The target is the periplasmic heavy metal sensor from Flavobacteriaceae.

Target sequence: MKAILNILFALFLMNISLGQTSQEKIFEDNPPHQPPAIFAASMPPCLIGVANQYGEVLGVSELTLKEAKAFITEVHAKVPEFKQRVRKLELQLVQASKDEKYDVYEKLLRELSEVKIEASLFHESLVKRARKKFMPKDVGILDRFIVNNQEEFMKGPKLNK

Starting minibinder sequence: DDKKELLRALRIMKGLFFLAIFKNGDYDEDNGEKYFEDAKEEVKRRFPKFSDKIDKYGKKFWKKVKQAYDDYGDDDDFFFFLFDIDVDDLVD

Co-folded model of the target and the binder:
Amino acid sequence: MKAILNILFALFLMNISLGQTSQEKIFEDNPPHQPPAIFAASMPPCLIGVANQYGEVLGVSELTLKEAKAFITEVHAKVPEFKQRVRKLELQLVQASKDEKYDVYEKLLRELSEVKIEASLFHESLVKRARKKFMPKDVGILDRFIVNNQEEFMKGPKLNK
Amino acid sequence: DDKKELLRALRIMKGLFFLAIFKNGDYDEDNGEKYFEDAKEEVKRRFPKFSDKIDKYGKKFWKKVKQAYDDYGDDDDFFFFLFDIDVDDLVD
């Protein structure tokens, strides 16, 4: 559950406007109970998402806030493709397991891992570009904020019922 | 320019609310309302010119928070939808 919340937090920062694009119509008609985990590793909150959520609180510039919003738009253009690819492979893994086709299962699992690596590298490429586009002072503020709150962000909040 | 500064105030309110959720580490109906009211009152203190508008648009924001809780409060996805709320859309 905690690992799922950390993944959901990172995906949340990449999926903030997911329901606002036309590419998301299929998911809006049949929303999954949980978003698929598309990354190869658990990630701390990214620079882009922290800027979008906390940048005004932290006093970062209007330029950095505008750039963060533009990067969020790029994420929303790409993430649905990764989600569909992961979901398809996961369904195929279930079927291969039921059919006892273990060599097919292993091949599908390796392919799924490659998709998750691709998604992780795409995300990092956006972070690299954001570091160049954000004002250097603001990058310092955001990096310090992430480090200072790393434990809370990796743990994630607990929803009490 | 008044609109721009009001939007800054509302974004700070949202950011403080979300930060309180992460710093305290949990969320339920009662503590969520407390975190939000604390954030709203702090922003009213910082931007006293906009106190009435912060109350007005804070109420709209809180309505969306309650809607997300009603729709997804049994689900780990609640925070996913909560953090998707954009205060910029609340202001004419």

Every structure and binding outcome described here is a computational prediction, not a measurement.

Round 1 changes the binder's lysine 4 to arginine and phenylalanine 18 to leucine, both in helix 1. The predicted interface is plausibly more stable. Position 4 only grazes the target's Glu62 either way, while Leu18 keeps the phenylalanine's contact with target Tyr54 and gives up Gln53. A smaller hydrophobic side chain may fit more easily here, but neither change is tested alone. Both enter the baseline, the best design so far.

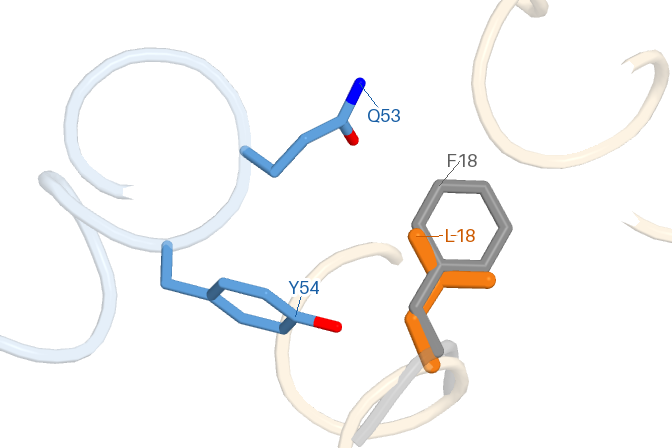
Phenylalanine 18 to leucine, with the old side chain in gray, the new one in orange and the target's Gln53 and Tyr54 in blue. The close-ups each come from a single predicted structure, whose polar contacts are dashed; the text counts only contacts that most of the models share.

Round 2 changes glycine 25 to isoleucine, tyrosine 27 to asparagine and phenylalanine 78 to leucine. Together they are predicted to strongly disfavor complex formation. In the baseline, loop residues Gly25 and Tyr27 form backbone hydrogen bonds with the target's Lys158, Tyr27 also bonds to its Asn160, and Phe78 in helix 4 rests on its Leu159. The variant cannot be placed reliably, perhaps because all three changes disturb the hold on this C-terminal tail. The baseline stays.

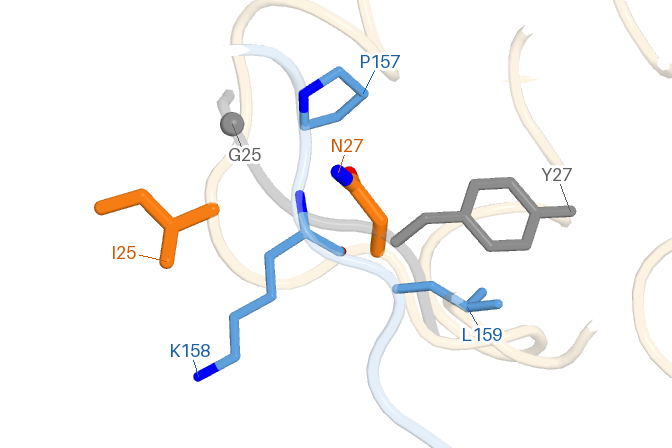
Glycine 25 to isoleucine and tyrosine 27 to asparagine, overlaid on the baseline pose beside target Pro157, Lys158 and Leu159.

Round 3 changes phenylalanine 78 to methionine alone. Afterward, the binder is expected to bind far more loosely. No dependable pose emerges, although methionine is also hydrophobic. This suggests that a flexible chain cannot replace the broad, rigid ring against target Leu159, and Phe78 is retained.

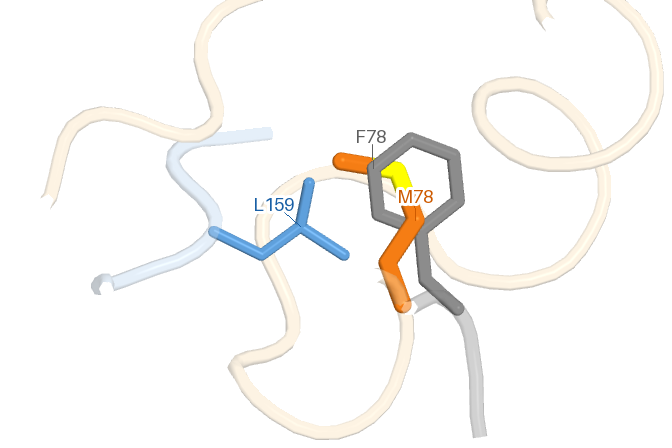
Phenylalanine 78 to methionine, overlaid on the baseline pose beside target Leu159.

Round 4 changes leucine 19 to tyrosine, lysine 23 to proline and phenylalanine 79 to leucine. For this binder, the set is predicted to hinder binding severely, and it is dropped. In the baseline, Leu19 meets target Phe145, Lys23 bonds to target Asn149 and Glu152, and Phe79 covers the tail from Pro157 to Leu159. The variant's placement is uncertain. Proline cannot make lysine's polar contacts and may distort helix 1, but any of the three changes could be responsible.

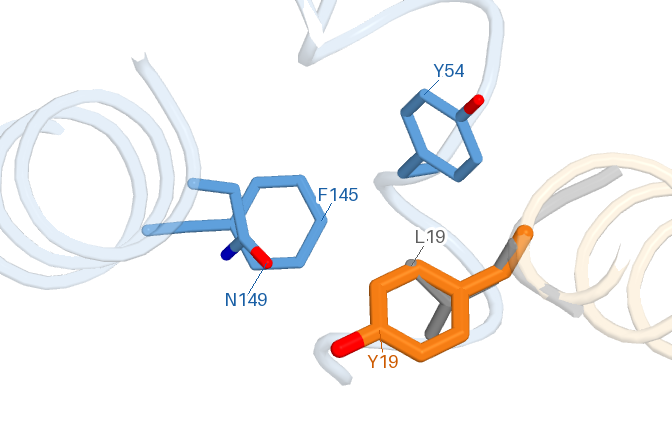
Leucine 19 to tyrosine, overlaid on the baseline pose near target Tyr54, Phe145 and Asn149.

Round 5 changes aspartate 26 to glutamine, aspartate 76 to tyrosine and aspartate 89 to glutamine. As modelled, this variant engages the target much less strongly than the baseline, which stands. Asp26 skims the target's tail, Asp76 lies against target Gln34, and Asp89 has no consistent partner. Such light contacts do not explain why the variant, with three fewer negative charges, finds no reliable pose.

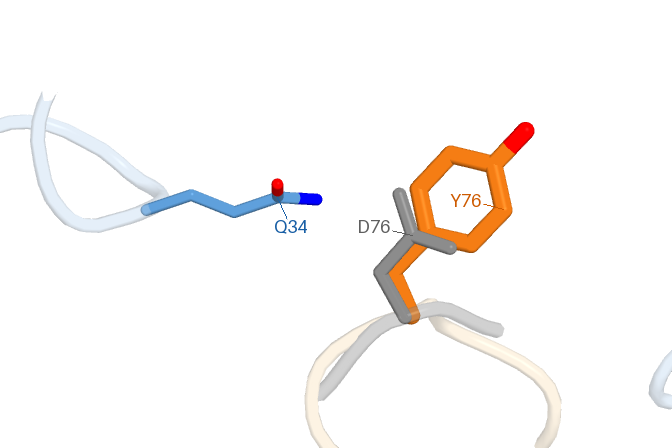
Aspartate 76 to tyrosine, overlaid on the baseline pose beside target Gln34.

Round 6 changes aspartate 76 to glutamate in helix 4. The computed interface is plausibly about as stable as before. The longer side chain keeps its charge and trades target Gln34 for target Lys2, so the Gln34 contact seems replaceable. The baseline keeps Asp76.

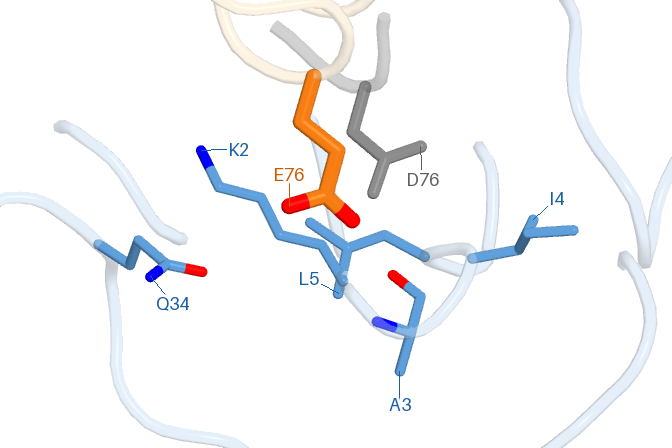
Aspartate 76 to glutamate, with target Lys2 through Leu5 and Gln34.

Round 7 changes phenylalanine 22 to arginine and phenylalanine 78 to histidine. The pair is predicted to heavily disfavor complex formation and is discarded. The binder shifts: Arg22 only brushes target Tyr54 where the ring lay on Phe153 and Pro157, and His78 leaves target Leu159 for faint contact with Pro36 and Phe39. Some contacts appear elsewhere, but the binder's Ile21 and Tyr69 lose their packing on the tail. Polar side chains probably suit these hydrophobic surfaces poorly.

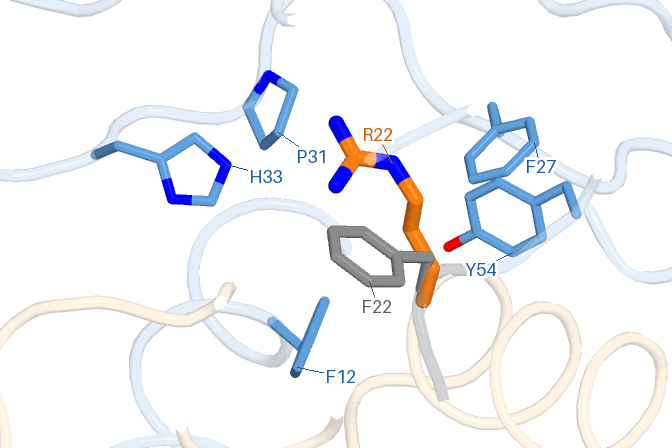
Phenylalanine 22 to arginine, with the old binder overlaid on the new pose near target Phe12, Phe27, Pro31, His33 and Tyr54.

Round 8 changes arginine 4 to asparagine and arginine 8 to tryptophan. The binder is then expected to bind much more loosely, so both arginines stay. In the baseline, Arg8 forms a salt bridge with target Glu56 and Arg4 sits near target Glu62. The variant has no trustworthy pose, and the loss of positive charge opposite this acidic patch is a reasonable explanation.

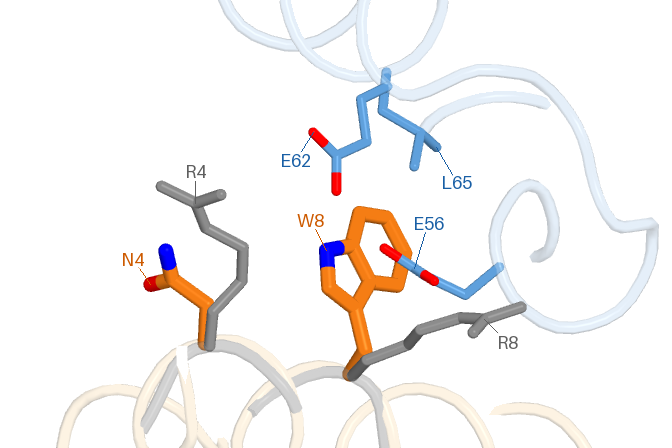
Arginine 4 to asparagine and arginine 8 to tryptophan, overlaid on the baseline pose near target Glu56, Glu62 and Leu65.

Round 9 changes tyrosine 72 to glutamate, aspartate 76 to glutamine and phenylalanine 80 to glutamate. The combination is predicted to hinder binding and is not kept. Glu72 preserves the backbone hydrogen bond to target Lys161, Gln76 loses target Gln34, and position 80 has no lasting target contact either way. The binder even gains some packing on the tail, so the contacts explain little. Replacing two aromatics with charges might unsettle its own fold.

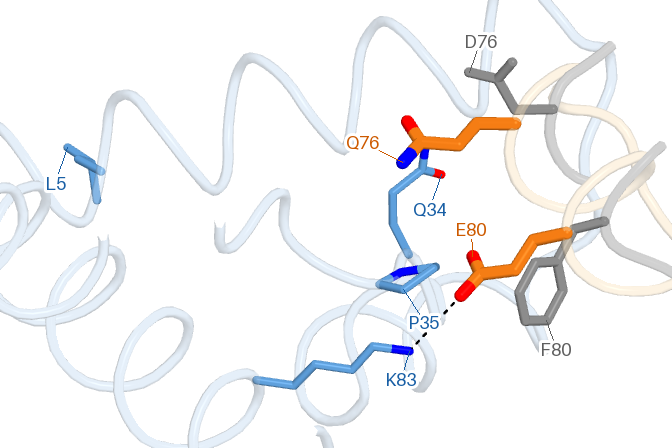
Phenylalanine 80 to glutamate and aspartate 76 to glutamine, with target Leu5, Gln34, Pro35 and Lys83.

Round 10 changes aspartate 26 to glutamate, tyrosine 72 to lysine and phenylalanine 83 to tyrosine. This variant is computed to engage the target far less strongly than the baseline and is set aside. Asp26 barely reaches the tail, while Tyr72 and Phe83 use their backbones to bond to target Lys161 and Gln53, respectively. New side chains could in principle preserve those bonds, and without a reliable pose the cause remains open.

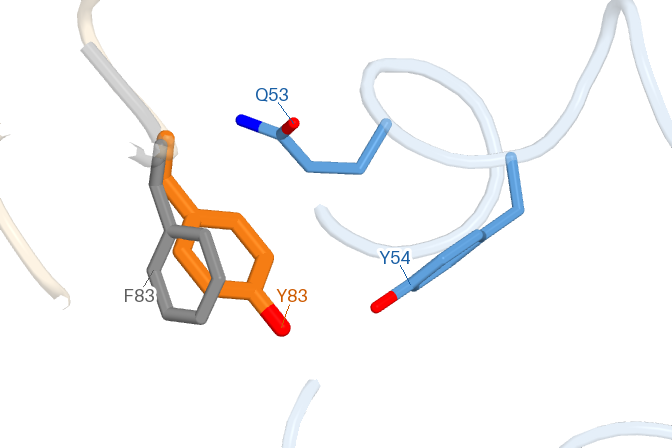
Phenylalanine 83 to tyrosine, overlaid on the baseline pose beside target Gln53 and Tyr54.

Round 11 changes phenylalanine 22 to asparagine, glycine 25 to histidine and aspartate 75 to valine. The modelled interface is plausibly less stable, and the baseline holds. Asn22 gains a hydrogen bond to target Tyr54 but leaves Pro157, while His25 adds contacts with target Glu152, Lys155 and Gly156. Val75 cannot make the aspartate's hydrogen bond to the backbone of target Leu159. The binder's Lys23 also loses its salt bridge, and its Phe79 lifts off target Lys158 and Leu159. These losses apparently outweigh the gains.

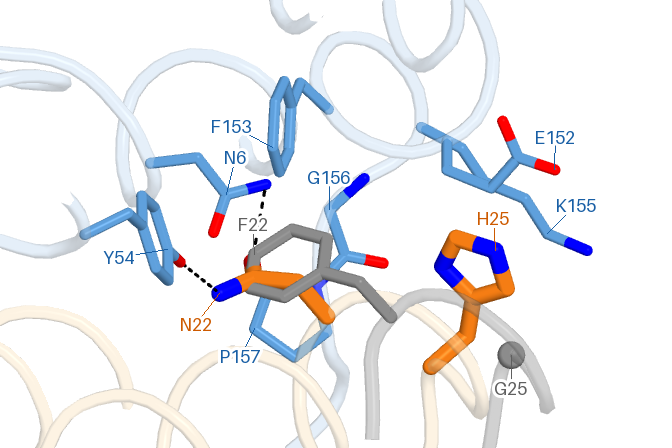
Phenylalanine 22 to asparagine and glycine 25 to histidine, with target Tyr54, Glu152, Phe153 and Lys155 through Pro157.

Round 12 changes leucine 18 to tyrosine and aspartate 84 to threonine. The pair is expected to disfavor complex formation and is not carried forward. Tyr18 reaches target Gln53 as well as Tyr54, Thr84 makes a new, glancing contact with target Leu5, and the pose moves. Taken with round 1, this hints that position 18 prefers leucine to an aromatic ring, though neither round isolates it.

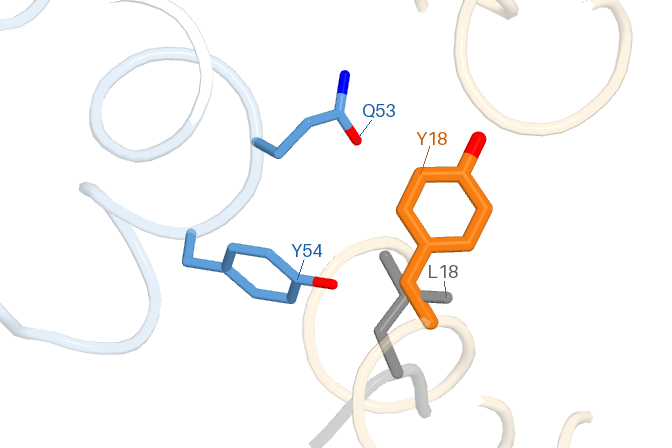
Leucine 18 to tyrosine, beside target Gln53 and Tyr54.

Round 13 changes aspartate 86 to asparagine in a binder loop. After this, the binder is predicted to bind more loosely. Asp86 lightly touches target Lys69, whereas Asn86 has no regular partner and the pose shifts. The two side chains are similar in size, which points to charge attraction mattering even with little direct contact. Asp86 stays.

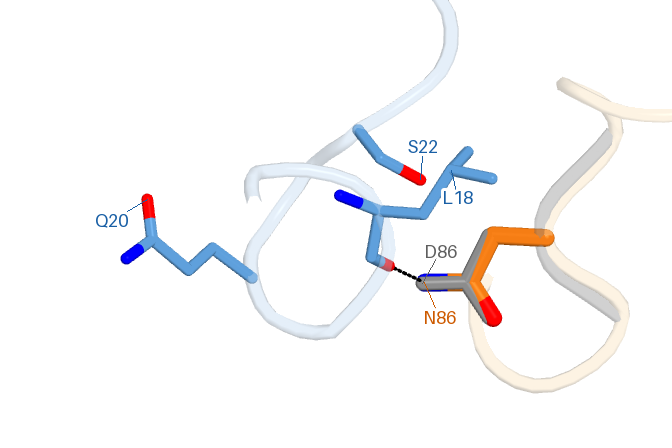
Aspartate 86 to asparagine, with the old binder overlaid on the new pose near target Leu18, Gln20 and Ser22.

Round 14 changes glycine 25 to glutamine and tyrosine 69 to threonine. In the prediction, these changes hinder binding, leaving the baseline as it is. Gln25 keeps the backbone bond to target Lys158 and adds contact with Glu152. Tyr69, in helix 3, holds target Leu159, Asn160 and Lys161, and the short threonine loses them all. The binder shifts and its Tyr72 and Asp75 also lose tail contacts, making the missing tyrosine the likelier cause.

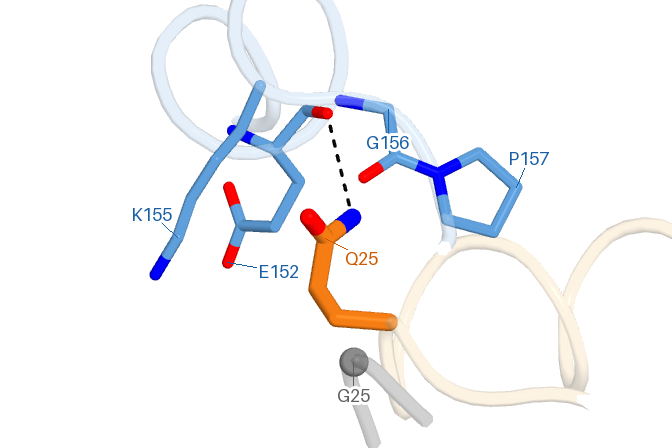
Glycine 25 to glutamine, with target Glu152, Lys155, Gly156 and Pro157.

Round 15 changes arginine 8 to isoleucine, phenylalanine 22 to leucine and phenylalanine 80 to tyrosine. The variant is predicted to engage the target much less strongly than the baseline and is dropped. It cannot be positioned with confidence. Isoleucine cannot replace Arg8's salt bridge to target Glu56, echoing round 8, but the ring against target Phe153 and Pro157 is removed too. Phe80 has no consistent target contact to lose.

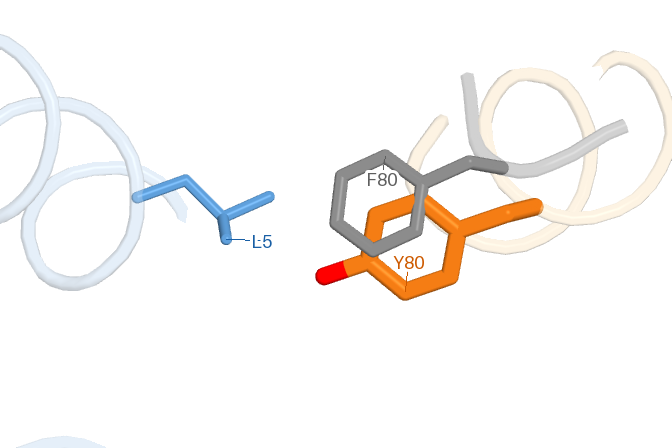
Phenylalanine 80 to tyrosine, overlaid on the baseline pose near target Leu5.

Round 16 changes phenylalanine 22 to leucine alone. The predicted interface is plausibly more stable, and Leu22 joins the baseline. It keeps target Phe153, releases Pro157 and settles against Asn149 and Glu152, suggesting that a compact, branched side chain fits this target helix better. The result of round 15 therefore probably comes from its other changes or from the combination.

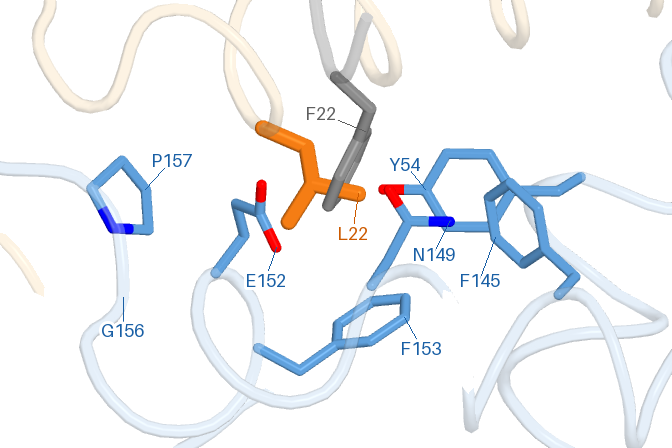
Phenylalanine 22 to leucine, with target Phe145, Asn149, Glu152, Phe153 and Pro157.

Round 17 changes isoleucine 12 to leucine, aspartate 75 to alanine and phenylalanine 83 to tyrosine. Together they are predicted to favor complex formation, and all are kept. Leu12 reaches target Val57 as well as Glu56, and Tyr83 stays against target Gln53. Ala75 gives up the hydrogen bond and most contact with target Leu159, and the binder's Arg11 loses its salt bridge to target Glu56. Meanwhile, Arg4, Leu19 and Leu22 gain packing on target Glu62, Tyr54 and Phe145, respectively. Closer seating of helix 1 may explain the gain, but no single change can be credited.

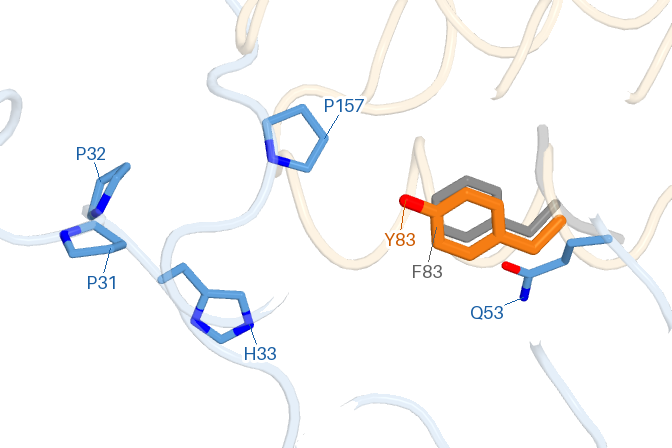
Phenylalanine 83 to tyrosine, with target Pro31 through His33, Gln53 and Pro157.

The round 17 design is the best overall, carrying Arg4, Leu12, Leu18, Leu22, Ala75 and Tyr83. It is predicted to bind far better than the starting design, and its interface is modelled with confidence.

Final sequence: DDKRELLRALRLMKGLFLLAILKNGDYDEDNGEKYFEDAKEEVKRRFPKFSDKIDKYGKKFWKKVKQAYDDYGDADDFFFFLYDIDVDDLVD

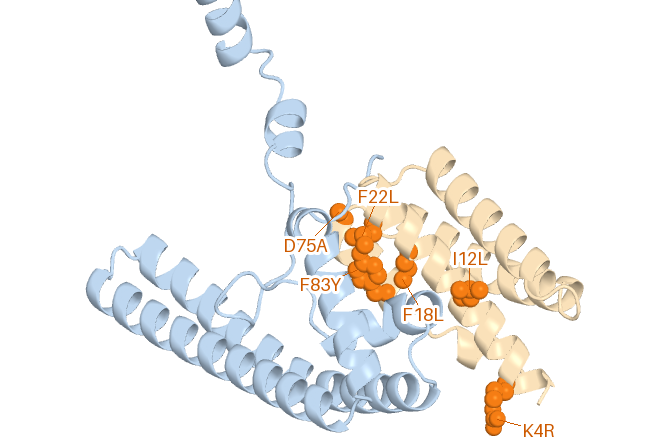
The final complex, with the target in pale blue, the binder in pale orange and side chains that differ from the start as orange spheres.

The predictions favor a binder whose helix 1 presents leucines at 12, 16, 18, 19 and 22 to the target surface formed by Tyr54, Val57, Phe145 and Phe153. The evidence is clearest at 22, where leucine alone improves on phenylalanine. Around this hydrophobic face they favor complementary charges: Arg4 and Arg8 opposite target Glu62 and Glu56, and Asp86 and Asp88 opposite target Lys69. The binder's Lys23 adds a hydrogen bond to target Asn149.

They also favor a firm hold on the target's tail from Pro157 to Lys161, through backbone hydrogen bonds from the binder's Gly25, Tyr27 and Tyr72 and aromatic packing from its Tyr69, Phe78 and Phe79. Single changes argue against giving up the ring at 78 or the charge at 86. Combined changes argue, less directly, against uncharged residues at 8, aromatics at 18, polar residues at 22, proline at 23 and smaller side chains at 69 or 79. Extra contacts elsewhere do not appear to make up for pulling these aromatic side chains off the tail.